# Designing a nanobody against NusA

The target is the probable transcription termination protein NusA from Thermoplasmata.

Target sequence: MKIKLTQQEMHYMTIAEGFIHAPIIDCIERSDRITFIVPKGKLGKAIGKEARNIKRLEQIFKKEVRFVEYDEDKKQFIINLFKPFKLDKVVVNEEEKKVSVVVNARDKGKAIGKDGRNITILREIAKRQHDINELKVL

Starting nanobody, numbered sequentially rather than by an antibody scheme: DVQLVESGGGLVQPGGSLRLSCAASESSISIYLMAWYRQGPGEQRELVAVISPGGLTDYADSVKGRFTISRDNAKNMVYLLMSNLRPEDTAVYYCNRVAGGPWGQGTQVTVSS

A model of the two together, with the target as the first chain:
């Protein structure tokens, strides 16, 4: 698998792998947030007890840090991607490479984020990891 | 778990060159960030160079421009080409995954002044 990283994202991955002691598949820095993608089964180790790894990395980087667990199953990966928001429904159109999700109306604004910041990050991750061309919150 | 064997060290004059090799076995290193580290006498092990699975590299300031890390995922190998060597580069050199794992014995590089 070829990882398309910036030099800065390479630097973040190097530091983070050393702290969490698990491989990191991908790193995406946008809007003062660094999102790391970790292999299936490694999320707990990446976060650390009481989120200590997240807290330490946020101190080092001076940015928000998130971990997302990779899954080869597209629906499950989308579920992971939207945490902590629960999805009522995930609809996949394989031919057009499109995914639509239904989030509780109470959480929809947070899932999209101010000026679409959160959904923009999630769309990029979905494209990079599962070749999803369109990710819509209904 | 991965097993790593370092080789290619030796005694060299200042300004000289060496090429270190890291042979990995028992598991693939293809998905990992791989790094060379070094440990001088009485010092802690320090990161020297790192390479991503896709070939993007980064270096410690002290070796930038003089050392080149590379990898061959098909052969499960990592390399360190060291040029313009200095006495302060004297150390035991190790490779490992940045994520960690069992250390090999390393390979000694000695640069005589």
């Amino acid at each position: 698998m070829k990882i398309k990283l910036t030099q800065q994202e390479m630097h973040y991955m190097t530091i983070a792998e050393g702290f969490i002691h698990a491989p990191i598949i991908d790193c995406i820095e946008r809007s003062d947030r660094i999102t790391f993608i970790v292999p299936k089964g490694k999320l707990g180790k990446a976060i650390g007890k009481e989120a200590r790894n997240i807290k330490r990395l946020e101190q080092i980087f001076k940015k928000e840090v998130r971990f997302v667990e990779y899954d080869e199953d597209k629906k499950q990966f989308i579920i992971n991607l939207f945490k902590p928001f629960k999805l009522d429904k995930v609809v996949v159109n394989e031919e057009e490479k499109k995914v639509s999700v239904v989030v509780n109306a109470r959480d929809k604004g947070k899932a999209i984020g101010k000026d679409g910041r959160n959904i923009t990050i999630l769309r990029e991750i979905a494209k990079r990891q599962h070749d999803i061309n369109e990710l819509k919150v209904l | 778990d991965v097993q790593l064997v370092e080789s290619g060290g030796g005694l060299v004059q200042p300004g000289g060159s060496l090429r270190l090799s890291c042979a990995a076995s028992e598991s693939s290193i293809s998905i990992y960030l791989m790094a060379w580290y070094r440990q001088g006498p009485g010092e802690q092990r320090e990161l020297v160079a790192v390479i991503s699975p896709g070939g993007l590299t980064d270096y410690a300031d002290s070796v930038k421009g003089r050392f080149t890390i590379s990898r061959d995922n098909a052969k499960n190998m990592v390399y360190l080409l060291m040029s313009n060597l200095r006495p302060e580069d004297t150390a035991v050199y190790y490779c490992n995954r940045v994520a960690g794992g069992p250390w090999g014995q390393g390979t000694q590089v000695t640069v005589s002044s």

Every structure and binding outcome here is a prediction from modeled complexes, not a measurement.

## The CDR loops and the target helix

Q: Could G54Y weaken the interaction with the target?

A: Yes, it likely weakens it greatly against the baseline, the best design so far. Gly54 in CDR2 has no steady contact, and the tyrosine variant cannot be placed reliably, so contacts offer no explanation. The starting design remains the baseline.

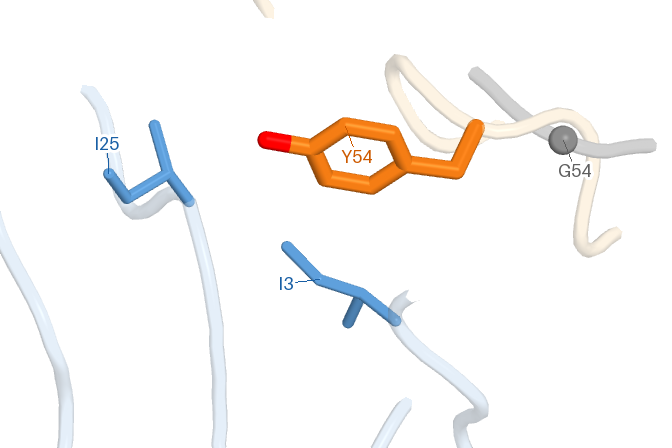
G54Y near target Ile3 and Ile25, with the old residue gray, the new one orange and target residues blue. Each close-up shows one of several predicted models, with close polar atoms joined by dashes; the text goes by what most predictions agree on, which may be fewer bonds.

Q: Does D58E+A99K raise binding?

A: No, predicted binding falls sharply. Binder Asp58 only grazes target Gln7 and His11, while Ala99 in CDR3 makes backbone hydrogen bonds to target Glu17 and His21. A long lysine may disturb those bonds, but this round cannot separate the changes.

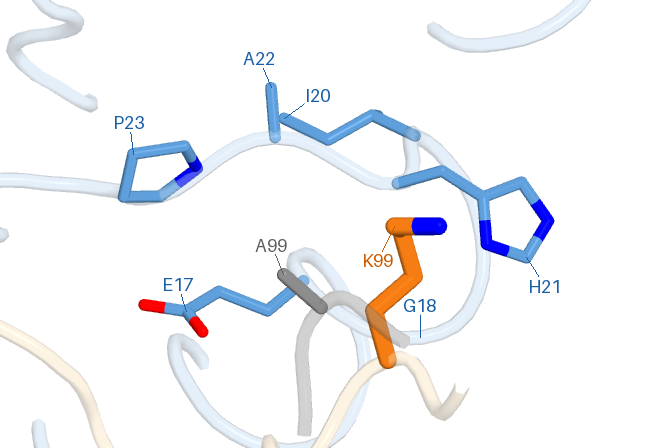
A99K overlaid on the baseline pose, near target Glu17, His21 and Ala22.

Q: Is L33Q+T57G a gain-of-affinity pair?

A: No, computed affinity is much reduced. Leu33 in CDR1 lies against Met10, Met13, Thr14 and Glu17 of the target helix, and binder Thr57 has a backbone hydrogen bond to target Gln7. Glutamine may be too polar for the methionines, and glycine may loosen the backbone.

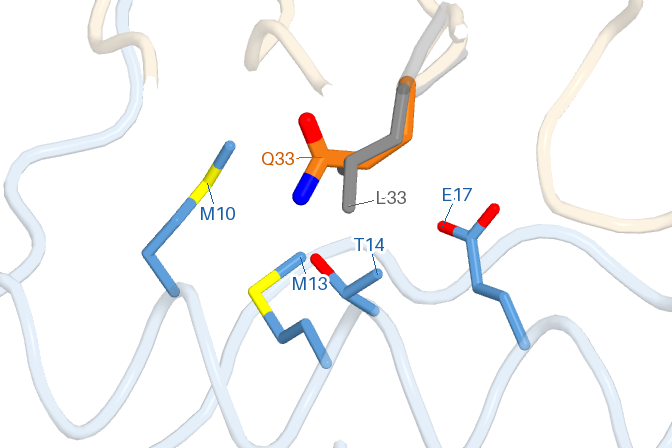
L33Q overlaid on the baseline pose, facing target Met10, Met13, Thr14 and Glu17.

Q: Is the interaction likely to be reinforced by L33T+S52M?

A: No, it is likely undermined severely. Binder Leu33 and Ser52 both touch target Met10. Threonine offers less nonpolar reach than leucine, and methionine needs more room than serine, so either could spoil the fit.

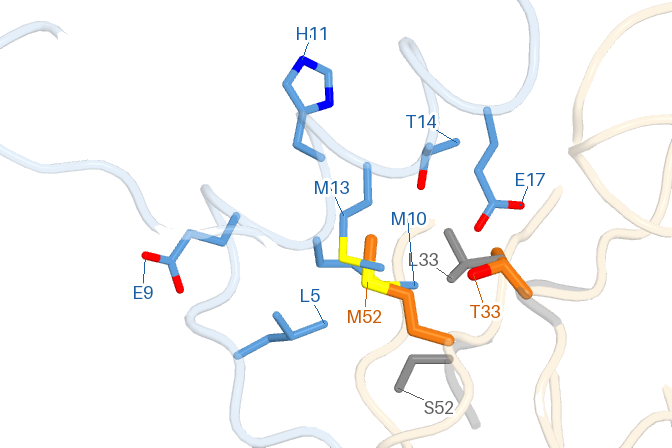
L33T+S52M overlaid on the baseline pose, near target Leu5, Met10 and Met13.

Q: Is binding worse or better with D58G+A99L?

A: Far worse, as modeled. Glycine removes a side chain that hardly reaches the target, while leucine adds bulk where binder Ala99 rests against target His21 and Ala22. Crowding at 99 would fit the lysine result too, though neither is tried alone.

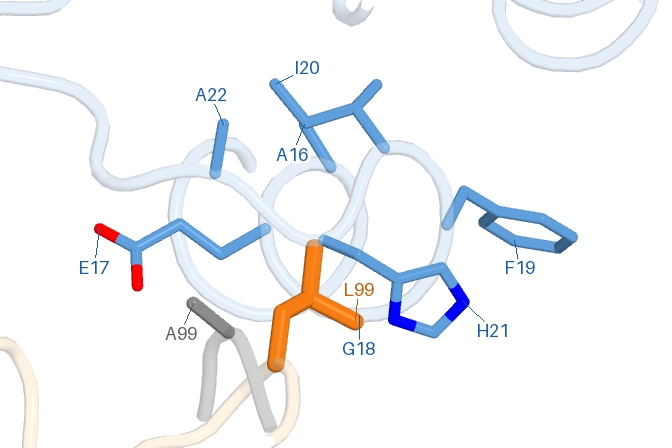
A99L overlaid on the baseline pose, near target Glu17, His21 and Ala22.

Q: Is L33P deleterious to binding?

A: Yes, it is predicted to be highly deleterious, and here binder position 33 alone is responsible. Proline probably cannot match leucine's reach to target Met10 and Met13, and its ring may distort the backbone.

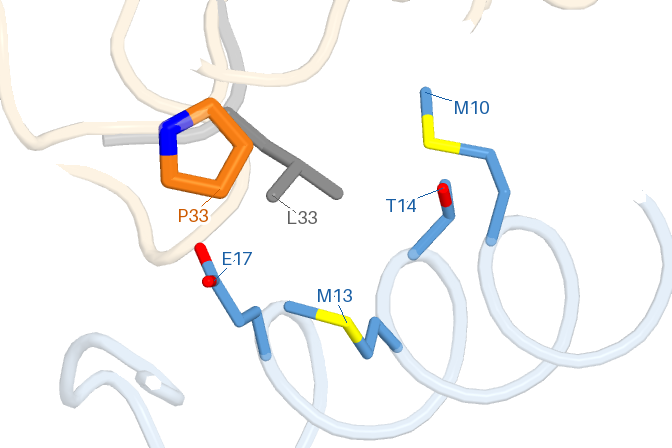
L33P overlaid on the baseline pose, facing target Met10, Met13, Thr14 and Glu17.

## Around target Pro23 and Met10

Q: Could A99S weaken the interaction?

A: Unlikely; it should stay similar. Binder Ser99 keeps the backbone hydrogen bond to target Glu17 and the contact with Ala22, trading its hold on His21 for packing against Glu17 and Pro23. A small side chain seems tolerated, but the baseline keeps alanine.

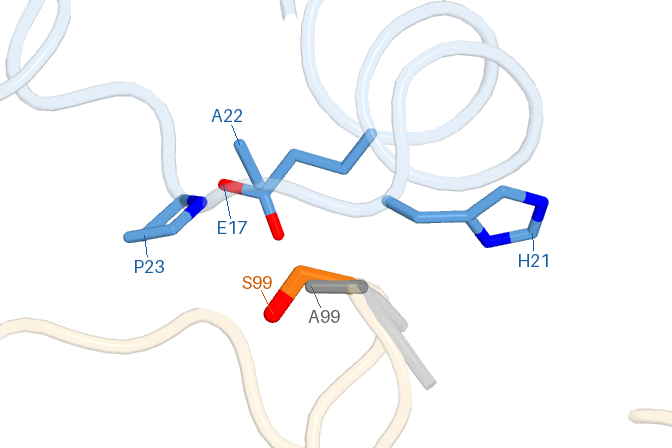
A99S beside target Glu17, His21, Ala22 and Pro23.

Q: Does Y32F+L56Q raise binding?

A: It doesn't; predicted binding drops steeply. Binder Tyr32 rests on target Pro23, and phenylalanine preserves its ring. Binder Leu56 covers target Leu5, Gln7 and Met10, packing that glutamine may not replace. With no dependable model of this complex, the cause stays open.

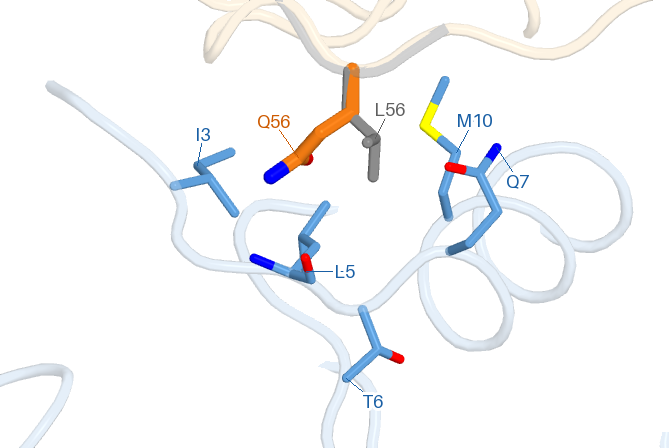
L56Q overlaid on the baseline pose, near target Leu5, Gln7 and Met10.

Q: Does S52T+D58G bring a gain in affinity?

A: No, expected affinity is far lower. Threonine adds a methyl group where binder Ser52 meets target Met10, perhaps crowding it. Glycine at 58 could also make the binder too flexible, and neither change is isolated.

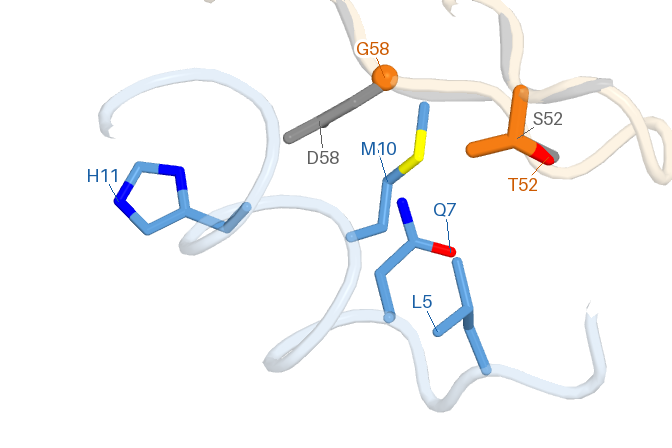
S52T+D58G overlaid on the baseline pose, near target Gln7, Met10 and His11.

Q: Is Y32G+V50I likely to reinforce the interaction?

A: No, it likely undermines it badly. Glycine strips away the ring that meets target Pro23, while isoleucine enlarges binder Val50, already in contact with target Met10 and Thr14. Lost packing, crowding or both could be responsible.

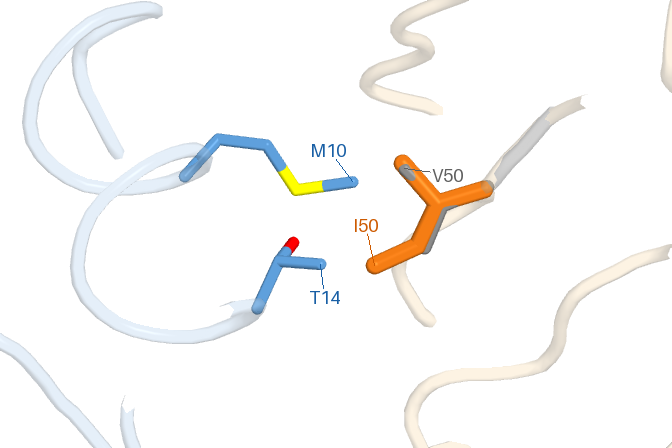
V50I overlaid on the baseline pose, against target Met10 and Thr14.

Q: Is binding worse or better with D58E+A99S?

A: Better, in the prediction, and both changes enter the baseline. Binder Glu58, a carbon longer than aspartate, now touches and hydrogen-bonds to target His11. Binder Ser99 keeps the backbone bond to target Glu17 and lies along His21, Ala22 and Pro23. Since A99S alone is neutral, the gain points to D58E, at least alongside serine.

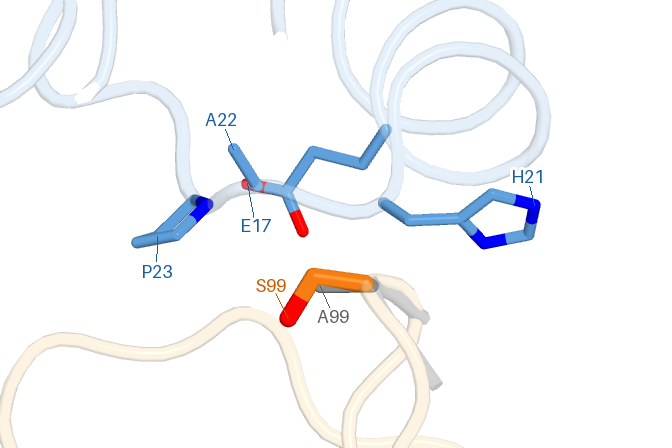
A99S with target Glu17, His21, Ala22 and Pro23.

Q: Is L33K+T57S deleterious to binding?

A: Yes, the modeled loss is large. Lysine brings a charge to where binder Leu33 meets target Met13, and nearby Glu17 apparently does not compensate. Serine could in principle keep binder Thr57's backbone bond to target Gln7, but its own effect is unknown.

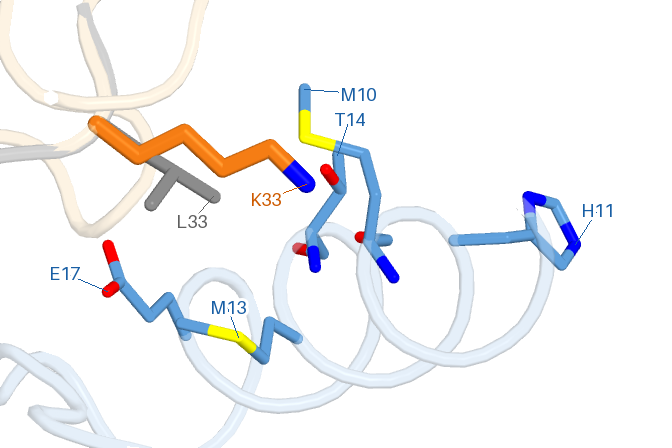
L33K overlaid on the baseline pose, near target Met10, Met13 and Glu17.

Q: Could L56S+S99Y weaken the interaction?

A: Yes, it likely weakens it greatly. Serine gives up most of the surface that binder Leu56 offers target Leu5 and Met10. Tyrosine again puts bulk at 99, beside the target loop from His21 to Pro23. Both may contribute.

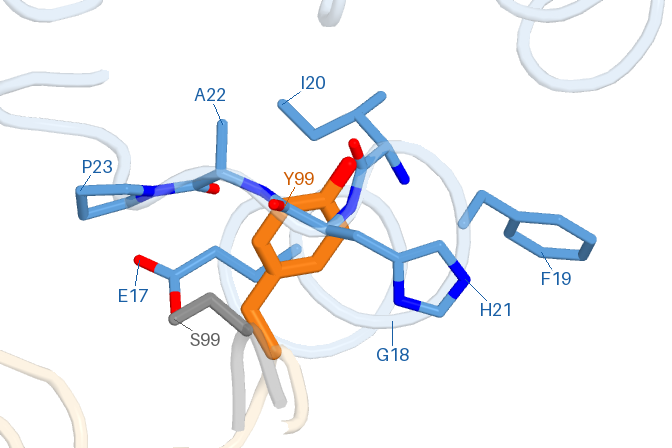
S99Y overlaid on the baseline pose, near target Glu17, His21, Ala22 and Pro23.

Q: Does Y32V+I51T raise binding?

A: No, it lowers predicted binding, though less drastically. Binder Val32 loses the tyrosine's contact with target Pro23, while position 51 only brushes target Met10 before and after. The missing ring is the likelier cause, though threonine could act within the nanobody's fold.

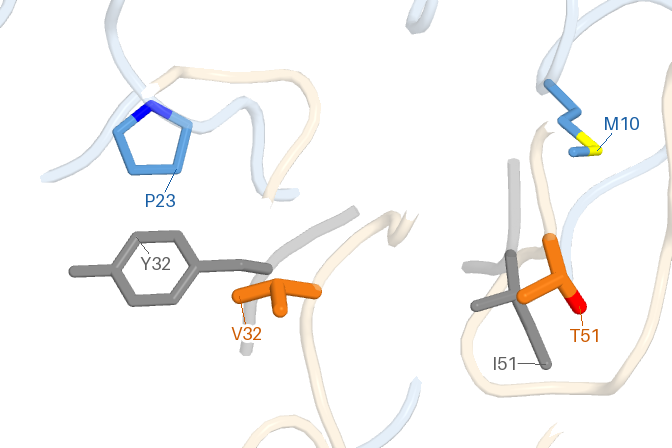
Y32V+I51T with target Pro23 and Met10.

Q: Is L33Q+E58G a gain-of-affinity pair?

A: No, computed affinity falls sharply. Glycine removes the side chain that bonds to target His11, and glutamine puts a polar amide where leucine meets target Met13 and Glu17. Either could explain the loss.

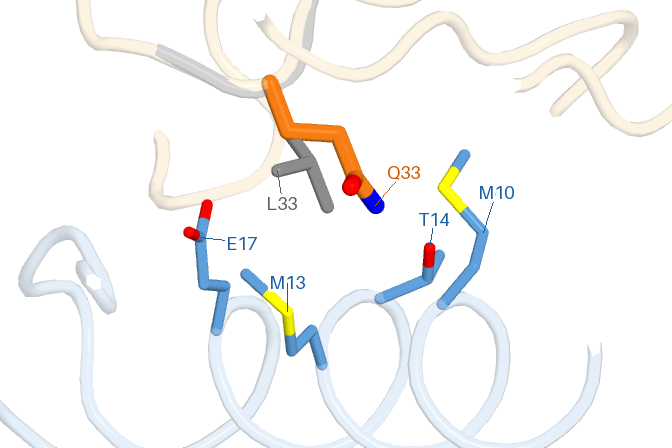
L33Q overlaid on the baseline pose, beside target Met10, Met13, Thr14 and Glu17.

## CDR2 and the target's N-terminal stretch

Q: Is the interaction likely to be reinforced by G54Y+L56E?

A: Yes, likely reinforced, and both changes join the baseline. Binder Tyr54 reaches target Ile3 and hydrogen-bonds to the backbone of Ile25, where glycine had no steady contact. Binder Glu56 exchanges leucine's packing on target Leu5, Gln7 and Met10 for contact with Lys4 and Leu5, plus a hydrogen bond to the Leu5 backbone. Elsewhere, binder Ile31 gains contact with target Pro23 as binder Ser99 loses it, and binder Val50 leaves target Thr14.

G54Y alone fares badly in the first round, so context matters. Glu56 may help accommodate the tyrosine, but this design also carries Glu58 and Ser99, and no single change can take the credit.

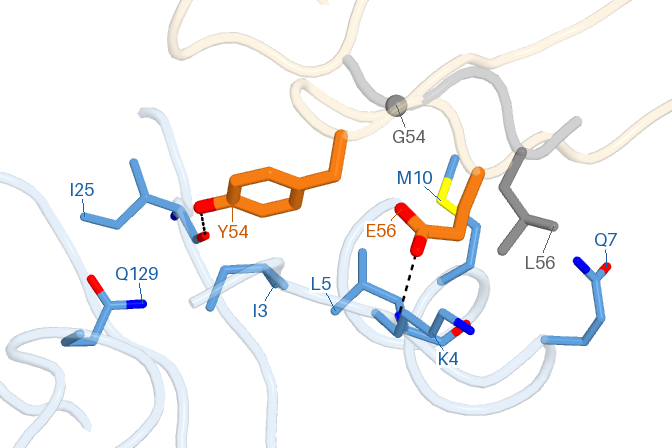
G54Y+L56E near target Ile3, Lys4, Leu5 and Ile25.

Q: Is binding worse or better with E58L?

A: Better, as modeled, and Leu58 is carried forward. It gives up the hydrogen bond to target His11 and settles against Met10. Binder Glu56 also gains contact with that methionine, while binder Leu33 loses touch with target Thr14. Covering nonpolar surface is plausibly worth more here than a hydrogen bond that competes with water.

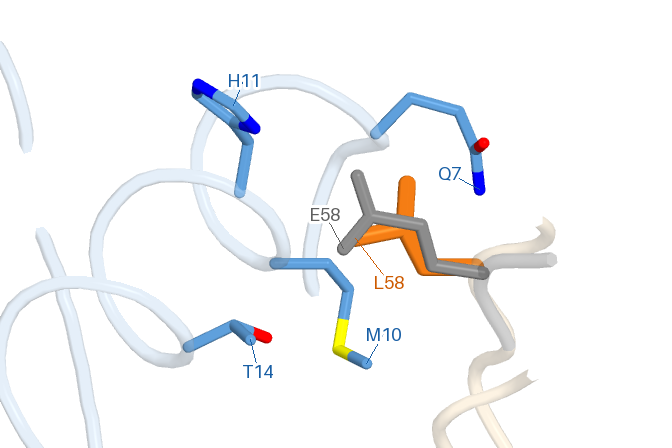
E58L among target Gln7, Met10, His11 and Thr14.

## The whole interface

The best design carries G54Y+L56E+D58L+A99S. It is predicted to bind far better than the start, with a confidently modeled interface.

Final sequence: DVQLVESGGGLVQPGGSLRLSCAASESSISIYLMAWYRQGPGEQRELVAVISPYGETLYADSVKGRFTISRDNAKNMVYLLMSNLRPEDTAVYYCNRVSGGPWGQGTQVTVSS

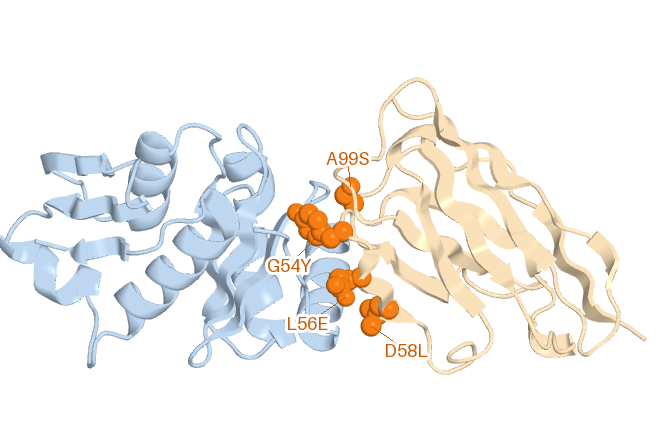
The final complex, with the target pale blue, the binder pale orange and side chains that differ from the start as orange spheres.

The predictions favor nonpolar cover for the target helix. Binder Val50, Ser52 and Leu58 gather around target Met10, binder Leu33 meets target Met13 and Glu17, and binder Val98 meets target Thr14 and Glu17. At 58, leucine is preferred to glutamate, and glutamate appears preferable to aspartate.

Around that core, they favor hydrogen bonds involving backbone atoms, from binder Thr57 to target Gln7 and from a small residue at 99, alanine or serine, to target Glu17 and His21. Binder Tyr54 and Glu56 are favored together, reaching target Ile3, Leu5 and the Ile25 backbone, while binder Ile31 and the ring of Tyr32 cover target Pro23.

They disfavor replacing binder Leu33, most clearly with proline, and adding Tyr54 alone to the starting design. Bulk at 52 or 99, glycine at 58 and loss of the ring at 32 also look worth avoiding, though that evidence comes only from paired changes.